# Antibody variants against catechol 2,3-dioxygenase

The target was catechol 2,3-dioxygenase from Marinobacterium, possibly a single domain of it.

Target (residues unprefixed): MNPQAIRAFDHVGIRVSDRQTAVAFYQQLGFEEVRCFGAYEANEMESPDGVRINLIFNASKARCGRNALLDEPVKLPGVTHAAFVVDDLHAMKDWLDQQGIAITEGIHPIGPRRITLFIRDPDRNVLEFNQLLAVPES

Starting Fv (heavy H: and light L:, each numbered sequentially): VH: QVQLQESGPGLVKPSETLSLTCTVSGSSVYGYSWHWVRQPPGKGLEGLGVIQVLGKTYYNSALMSRVTISKDNSKSQVSLKMSSLTAADTAVYYCARRGFMLLMRVWGQGTTVTVSS VL: DIQMTQSPSSLSASLGDRVTISCSASQGISKWLNWYQQKPDGTVKLLIYYASNLQSGVPSRFSGSGSGTDYTLTISSLQPEDIATYYCQQSKSRPATFGGGTKLEIK

Here is the predicted structure of the unmutated complex.
């Protein structure tokens, strides 16, 4: 018996607190809101190349700017971040600087095949952006 | 200083297949998306398609049955193949690297292709 | 494919004039609109990206604006080197598509 093949990545969900703040932030990264899911307090954001994320608007605002998974000394298991591929990481850095979005790490290599940078969204969720540098080994 | 140079046959006969190569220097081919664009004599720019970072391709709907775009990082090349040529395919052909915000930031010099008996 | 309609198709203006070129998309493109300059020798350069952002090295007399389906390129004071054909291009939907071009000449 063969398992059903995973055919593609569909999206990742990202829990956020303030809807307007989060949507505006992800729009600065090139996403647009394409659907709302009122029953789940969520939306879908999509880039022009069809990369999708869901924003889940039910985070507690009492977190006071700390991300429970990422900003606490106890390292709990969980999804730490989402990563995206971009064509031109240095141009993206210049854009992020122009928008006043702090770069929390990078630009630097991660392994032989990419350079990377990291940012935080308004709820301090971690986002990684990569530019691919080399052909995968055969 | 990324440079793109298109090359291929200058003259091709109708019904044949066009093969063009974009040679890339100063940049990896693998980690970028690449466009092919053409310009018939006296007319405007017409996008032919794009090959995205991970190899997925999207083509102009009017041409999609005849167009194939590929890339080969080991040769520093992006390629265009177009089958079933007619005189209407006579044009200058450009390659372009897609940049930040999905723009075509770096363009090649263009190569002229004439389709004639 | 998203159709891009550009007007005027040609334009003649005097040095120092303010020049406006319009571009309209067949559906909303959410500012995913770029402007290119093609010199008479065929060289193509990016001028404006994401509707209103000036590419590095492009003179400040160039500006872009617009939203939804309607976008505008403006040259605030026409210079001799601005003789070229100007194209808008949408990058909202694949494949990217261009307007028909605006040929700009100096009177």
């Amino acid at each position: 018996m063969n398992p059903q093949a995973i055919r593609a990545f569909d999206h990742v969900g990202i829990r956020v607190s303030d809807r307007q703040t989060a949507v505006a932030f992800y729009q600065q990264l090139g996403f647009e809101e394409v659907r709302c899911f009122g029953a789940y307090e969520a939306n879908e954001m999509e880039s022009p190349d069809g990369v999708r994320i869901n924003l889940i608007f039910n985070a507690s605002k009492a977190r006071c700017g700390r991300n429970a998974l990422l900003d606490e000394p106890v390292k709990l298991p969980g999804v730490t971040h989402a990563a995206f591929v971009v064509d031109d990481l240095h141009a993206m850095k210049d854009w992020l600087d122009q928008q006043g979005i702090a770069i929390t790490e990078g630009i630097h290599p991660i392994g032989p095949r990419r350079i990377t940078l990291f940012i935080r969204d308004p709820d301090r969720n971690v986002l990684e952006f990569n530019q691919l540098l080399a052909v995968p080994e055969s | 200083q990324v440079q793109l140079q298109e090359s291929g046959p200058g003259l091709v006969k109708p019904s044949e297949t066009l093969s063009l190569t974009c040679t890339v220097s100063g940049s990896s081919v693998y980690g970028y998306s690449w466009h092919w664009v053409r310009q018939p004599p006296g007319k405007g720019l017409e996008g032919l398609g794009v090959i995205q970072v991970l190899g997925k391709t999207y083509y102009n709907s009017a041409l999609m049955s005849r167009v194939t775009i590929s890339k080969d990082n080991s040769k520093s090349q992006v390629s265009l193949k177009m089958s079933s040529l007619t005189a209407a395919d006579t044009a200058v052909y450009y390659c372009a690297r897609r940049g930040f915000m999905l723009l075509m930031r770096v363009w090649g010099q263009g190569t002229t292709v004439t389709v004639s008996s | 494919d998203i159709q891009m309609t550009q007007s005027p198709s040609s334009l003649s203006a005097s040095l120092g004039d303010r020049v406006t070129i319009s571009c309209s998309a067949s559906q909303g493109i959410s500012k995913w609109l770029n402007w290119y300059q093609q010199k008479p020798d065929g060289t193509v350069k990016l001028l404006i990206y994401y509707a209103s952002n000036l590419q590095s090295g492009v003179p400040s007399r160039f500006s872009g604006s617009g939203s939804g389906t309607d976008y505008t390129l403006t040259i605030s004071s026409l210079q001799p080197e601005d003789i070229a054909t100007y194209y808008c291009q949408q990058s909202k939907s694949r494949p990217a598509t261009f307007g028909g071009g605006t040929k700009l000449e100096i009177k």

All structures and effects on binding are a model's predictions, presumably reasonable but never measured.

## Variant 1: H:R98->F + L:R94->A

H:R98 formed salt bridges with D49 and D87, while L:R94 lay against D49 and hydrogen-bonded to its backbone. The variant scored below the starting design, which remained the incumbent. No reliable complex emerged, plausibly because neither replacement could complement the aspartates.

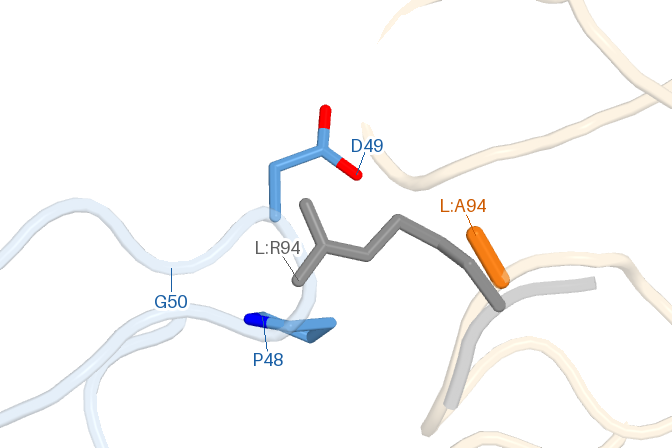
L:R94->A overlaid on the incumbent's pose near P48, D49 and G50, with the old side chain gray, the new orange and the target blue. Only one of the repeated predictions is pictured each time, with dashes for its possible hydrogen bonds; the discussion ignores those that don't recur across predictions.

## Variant 2: H:G31->L + H:R98->L + L:Y49->F

H:G31 grazed V86, D87 and L132, H:R98 bridged the aspartates, and framework L:Y49 had no consistent contact. Computed binding went down. The pose became uncertain, with the lost charge at H:98 again a suspect.

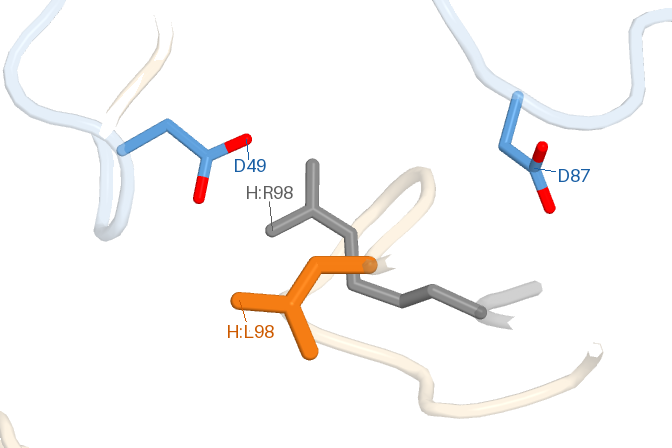
H:R98->L beside D49 and D87.

## Variant 3: H:S28->T + H:V53->L

H:S28 brushed A134, and H:V53 rested against V85 and L132. These conservative mutations were predicted to impair binding. The model could not place the antibody confidently, leaving the cause unclear.

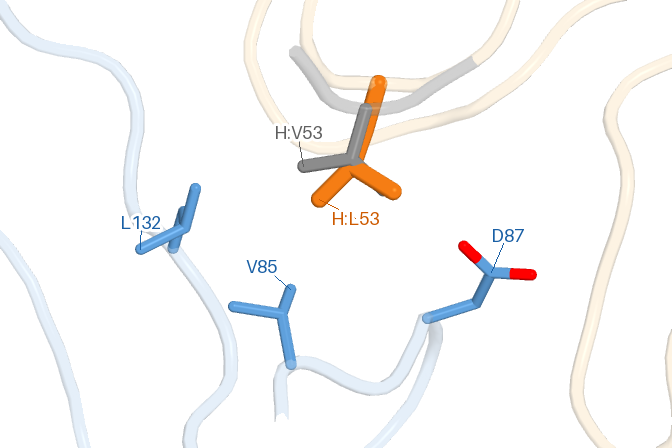
H:V53->L near V85, D87 and L132.

## Variant 4: H:Y30->M + H:L54->V + L:R94->K

H:Y30 covered L132, A134 and V135, H:L54 skimmed L132, and L:R94 held the D49 backbone. The variant scored below the incumbent and lacked a dependable pose. Lysine preserved the charge, so the guanidinium group or the aromatic ring may have been missed.

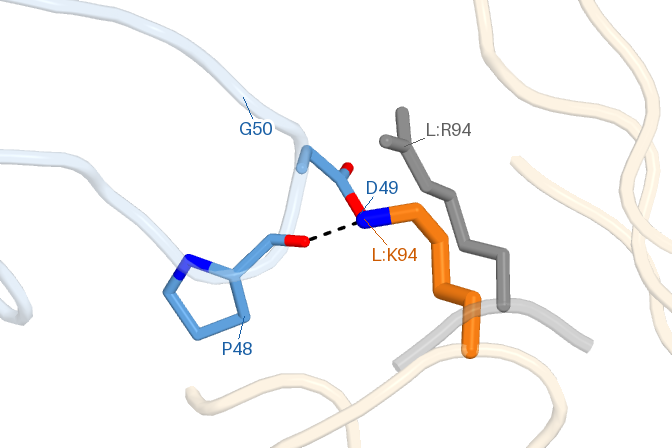
L:R94->K beside P48, D49 and G50.

## Variant 5: H:M101->R + L:K92->R

H:M101, in CDR-H3, had no regular partner, and L:K92 only grazed P48. Computed binding went up, and this became the incumbent.

H:R101 hydrogen-bonded to the backbone of helical Q28, L:R92 lightly touched E32, V34, S47 and P48, and L:W32 gained a hydrogen bond to E32. Giving an idle position a long hydrogen-bond donor probably helped, although neither mutation was tested alone.

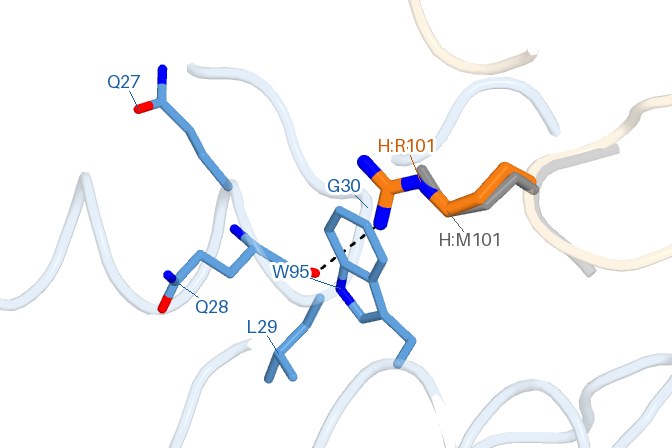
H:M101->R near Q27, Q28, L29, G30 and W95.

## Variant 6: H:Y32->R + H:Q52->K

H:Y32 lay against D87 and hydrogen-bonded to Q131, while H:Q52 hydrogen-bonded to D49. The pair was predicted to impair binding.

H:R32 reached the D87 backbone and formed a salt bridge with D88, and H:K52 bonded to the D49 backbone. However, H:R98 lost D87, H:F100 lost A91 and H:R101 lost Q28. Lysine may have crowded positive charge around D49, which two arginines already served.

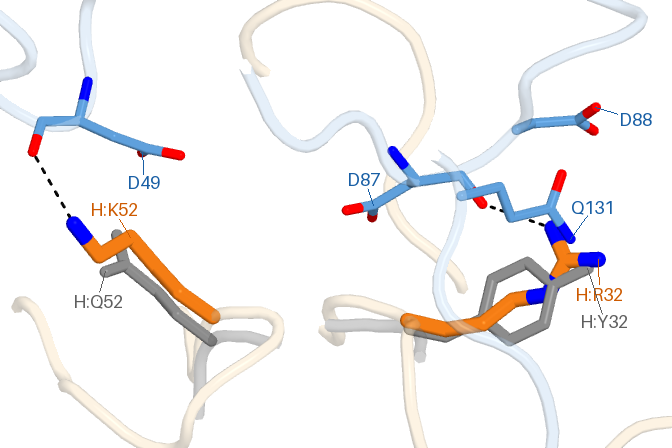
H:Y32->R + H:Q52->K among D49, D87, D88 and Q131.

## Variant 7: H:Y30->F + L:R92->K

H:Y30 now lay along L132, L133 and A134, and L:R92 had glancing contacts around E32 and P48. This variant scored below the incumbent.

Phenylalanine kept the same partners, and lysine settled against E32. Despite some gains elsewhere, H:V53 lost L132, H:F100 lost A91 and H:R101 lost Q28. The local contacts did not explain those shifts.

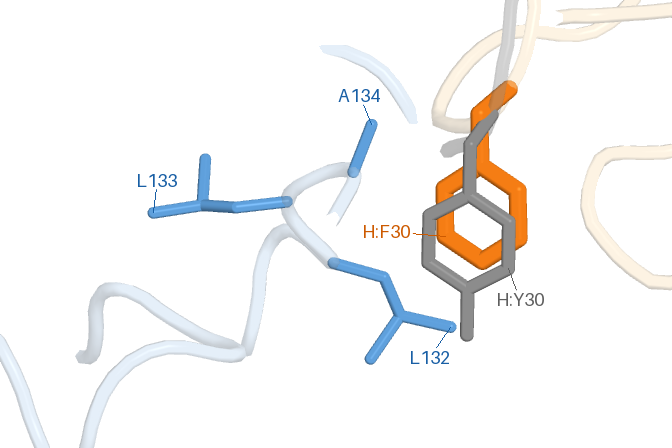
H:Y30->F against L132, L133 and A134.

## Variant 8: H:G31->L + L:Y50->E + L:R94->Q

H:G31 sat close to D87 and L132, L:Y50 brushed Q27, E32 and W95, and L:R94 bonded to the P48 and D49 backbone. Computed binding fell sharply, and no credible pose remained. Removing a cation near D49 while adding an anion near E32 probably suited this acidic surface poorly.

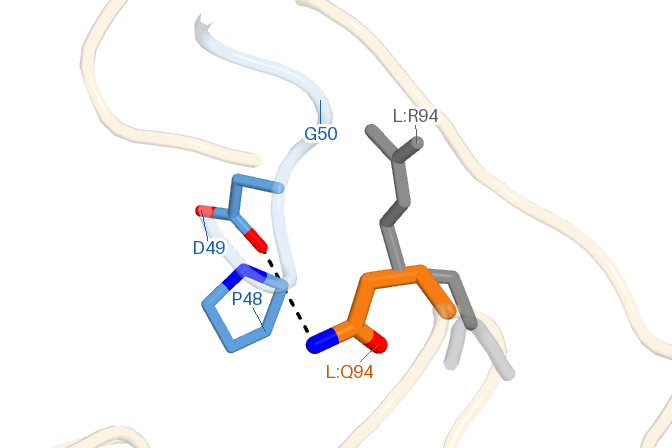
L:R94->Q beside P48, D49 and G50.

## Variant 9: H:L103->S + L:R92->K

H:L103 made no lasting contact, and L:R92 still only skimmed the target. The mutations were predicted to improve binding and were carried forward.

The restored L:K92 formed a salt bridge with E32, which L:S30 and L:W32 released, and H:R101 gained contact with W95. H:S103 had no steady partner. Since the same lysine appeared in variant 7, serine may have helped indirectly, by adjusting CDR-H3.

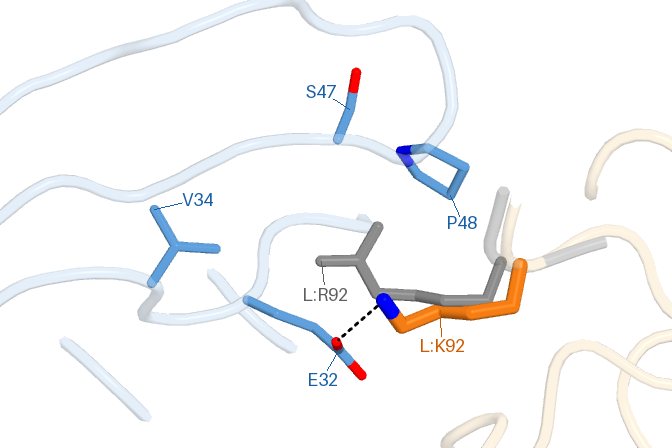
L:R92->K near E32, V34, S47 and P48.

## Variant 10: H:Y32->R + H:L102->I + L:S91->A

H:Y32 hydrogen-bonded to Q131, H:L102 rested on P48 and D49, and L:S91 grazed P48. The variant scored above the incumbent and replaced it.

H:R32 again bonded to the D87 backbone and paired with D88, while H:R98 gave up D87. H:I102 retained P48, and L:A91 still brushed it. H:S33 added a backbone hydrogen bond to D87, and L:W32 regained its bond to E32. Arginine plausibly suited the adjacent aspartates, casting suspicion on H:K52 in variant 6, though the credit here was shared.

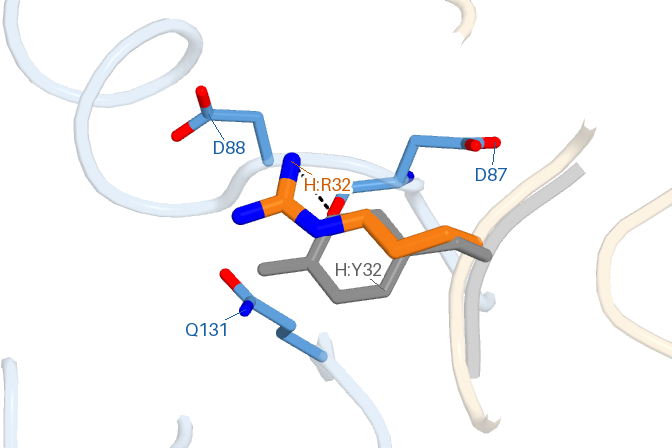
H:Y32->R beside D87, D88 and Q131.

## Variant 11: H:Y30->P + H:I102->T

H:Y30 spanned L132 to A134, and H:I102 leaned on P48. Computed binding dropped steeply. Proline reached only A134, while threonine kept P48 and H:R98 recovered D87. Lost nonpolar coverage was a likely cost, and proline may also have distorted CDR-H1.

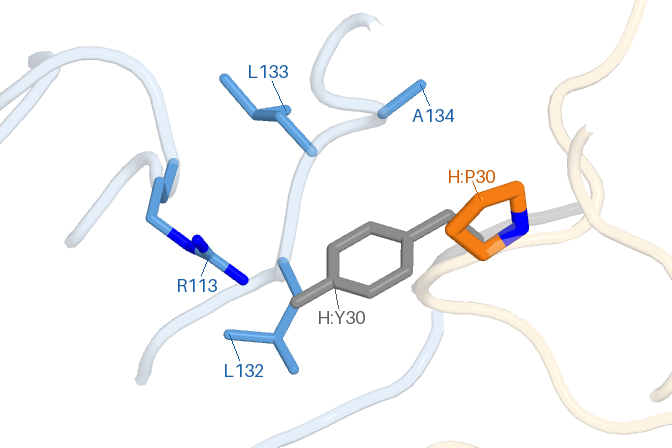
H:Y30->P near R113, L132, L133 and A134.

## Variant 12: H:Y30->D + H:S33->N

H:Y30 covered the same nonpolar stretch, and H:S33 hydrogen-bonded to D87 through both backbone and side chain. The variant scored far below the incumbent, with no trustworthy placement. Aspartate was probably a poor partner for leucines, and asparagine may have been too large for serine's site.

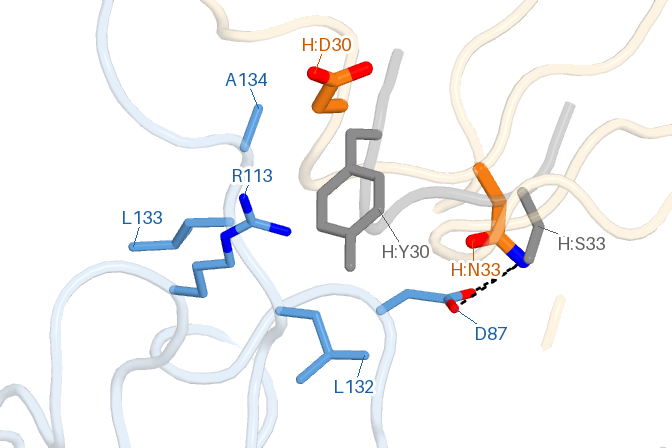
H:Y30->D + H:S33->N near D87, R113, L132, L133 and A134.

## Variant 13: H:G31->S + H:I102->T

H:G31 lightly touched D87 and L132, and H:I102 lay against P48. Computed binding went down. Both replacements kept those partners, and H:V53 and H:R98 even gained contacts, so the contacts offered no explanation. Threonine's hydroxyl may have suited the P48 ring poorly, here and in variant 11.

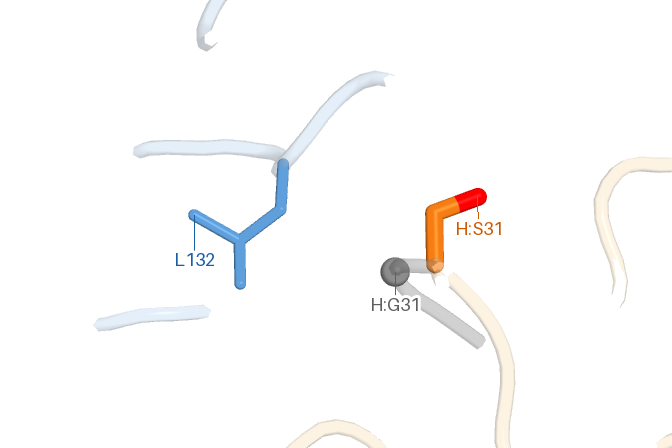
H:G31->S beside L132.

## Variant 14: H:I102->L + L:A91->F

H:I102 pressed against P48, which L:A91 only brushed. The pair was predicted to impair binding severely.

Leucine kept P48, and phenylalanine grazed P48 and D49, but L:R94 lost its hydrogen bond to the D49 backbone. Earlier incumbents had accommodated leucine, making the bulky ring the likelier cause.

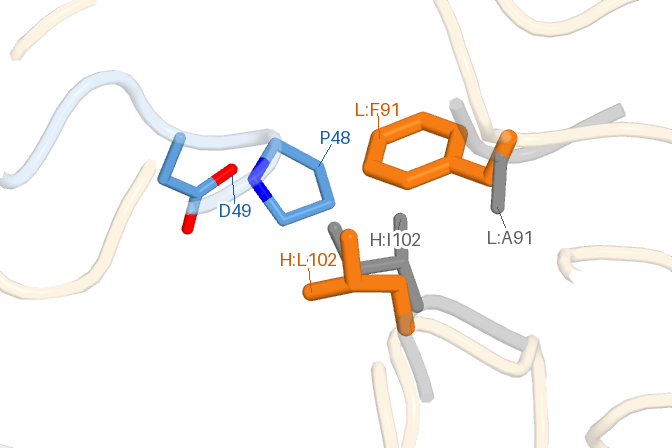
H:I102->L + L:A91->F beside P48 and D49.

## Variant 15: H:R98->N + H:F100->R

H:R98 paired with D49, and H:F100 nestled against helical A91, M92 and W95. Computed binding went far down, and the complex could not be modelled confidently. The likely reason was that a salt bridge vanished just as a charge entered a hydrophobic patch.

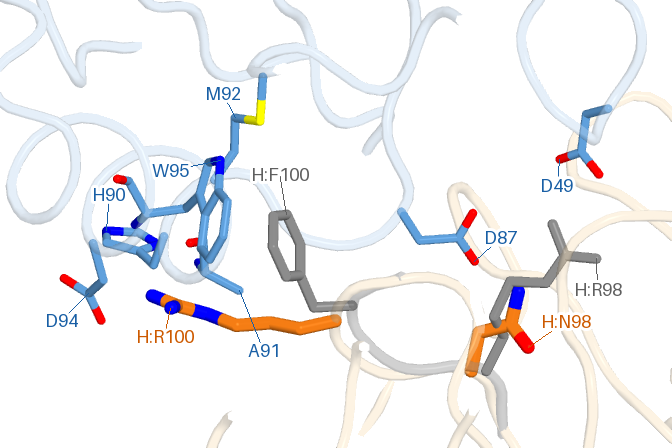
H:R98->N + H:F100->R overlaid on the incumbent's pose near D49, D87, A91, M92 and W95.

## Variant 16: H:Y30->W + H:R101->N

H:Y30 lay along L132 to A134, while H:R101 bonded to the Q28 backbone and rested on W95. This variant scored well below the incumbent and found no settled pose. Asparagine was probably too short to reach both partners, and tryptophan may have fitted poorly.

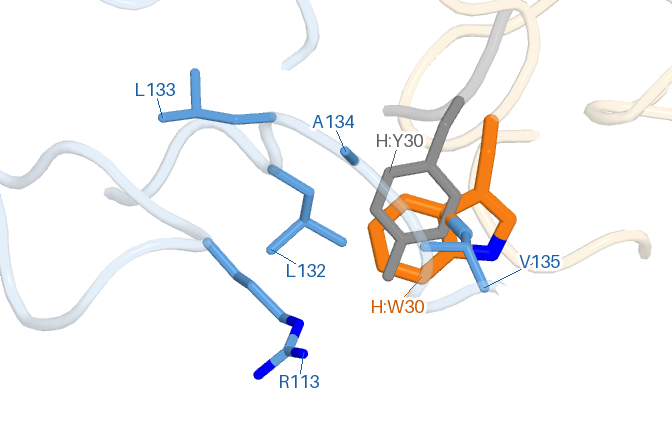
H:Y30->W near R113, L132, L133, A134 and V135.

## Variant 17: L:S30->L + L:R94->I

L:S30 skimmed E32, and L:R94 gripped the P48 and D49 backbone. The mutations were predicted to impair binding greatly, and the docking was unreliable. Isoleucine's side chain could not donate hydrogen bonds, which probably left that loop unanchored.

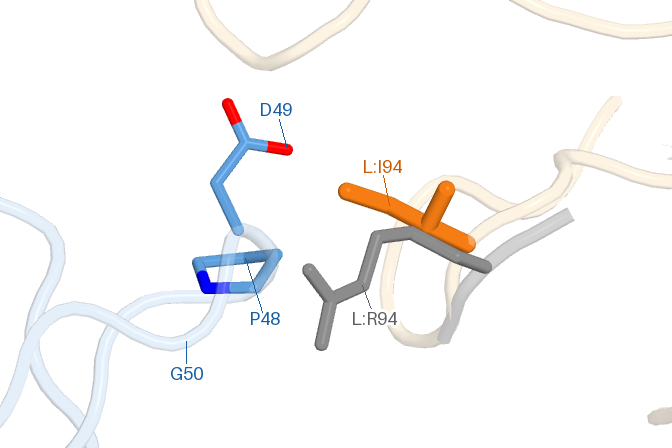
L:R94->I overlaid on the incumbent's pose near P48, D49 and G50.

## What the target wants from a binder

Variant 10 was the best design, scoring far above the start with a confidently predicted interface. It carried H:Y32->R + H:M101->R + H:L102->I + H:L103->S + L:S91->A, with L:K92 restored.

Final Fv: VH: QVQLQESGPGLVKPSETLSLTCTVSGSSVYGRSWHWVRQPPGKGLEGLGVIQVLGKTYYNSALMSRVTISKDNSKSQVSLKMSSLTAADTAVYYCARRGFRISMRVWGQGTTVTVSS VL: DIQMTQSPSSLSASLGDRVTISCSASQGISKWLNWYQQKPDGTVKLLIYYASNLQSGVPSRFSGSGSGTDYTLTISSLQPEDIATYYCQQAKSRPATFGGGTKLEIK

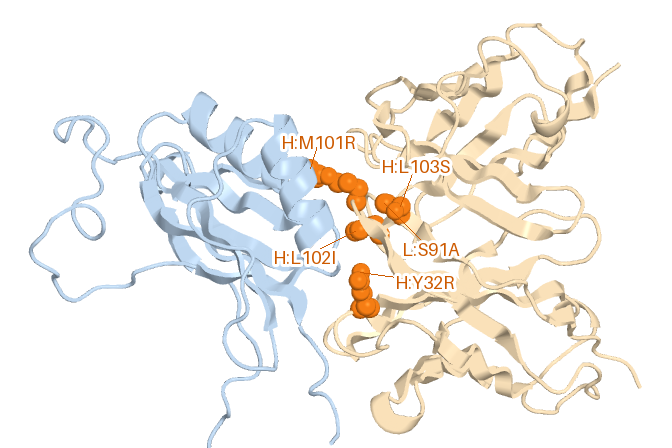
The final complex, with the target pale blue, the binder pale orange and side chains differing from the start as orange spheres.

The predictions favored cations and hydrogen-bond donors at the acidic loops. H:R98, L:R94 and neutral H:Q52 surrounded D49, while H:R32 and the small H:S33 served D87, with the arginine also reaching D88. The long H:R101 linked the Q28 backbone and W95.

Nonpolar surfaces were best met by rings or aliphatic side chains: H:F100 at A91, M92 and W95, H:Y30 along L132 to A134, H:V53 at V85, and H:I102 and L:W32 at P48. L:Y50 added contact with W95.

The predictions disfavored replacing H:R98, L:R94 or H:Y30, enlarging H:G31 or L:A91, and placing lysine at H:52 or threonine at H:102. Because mutations always came in groups, each of these preferences remains an inference.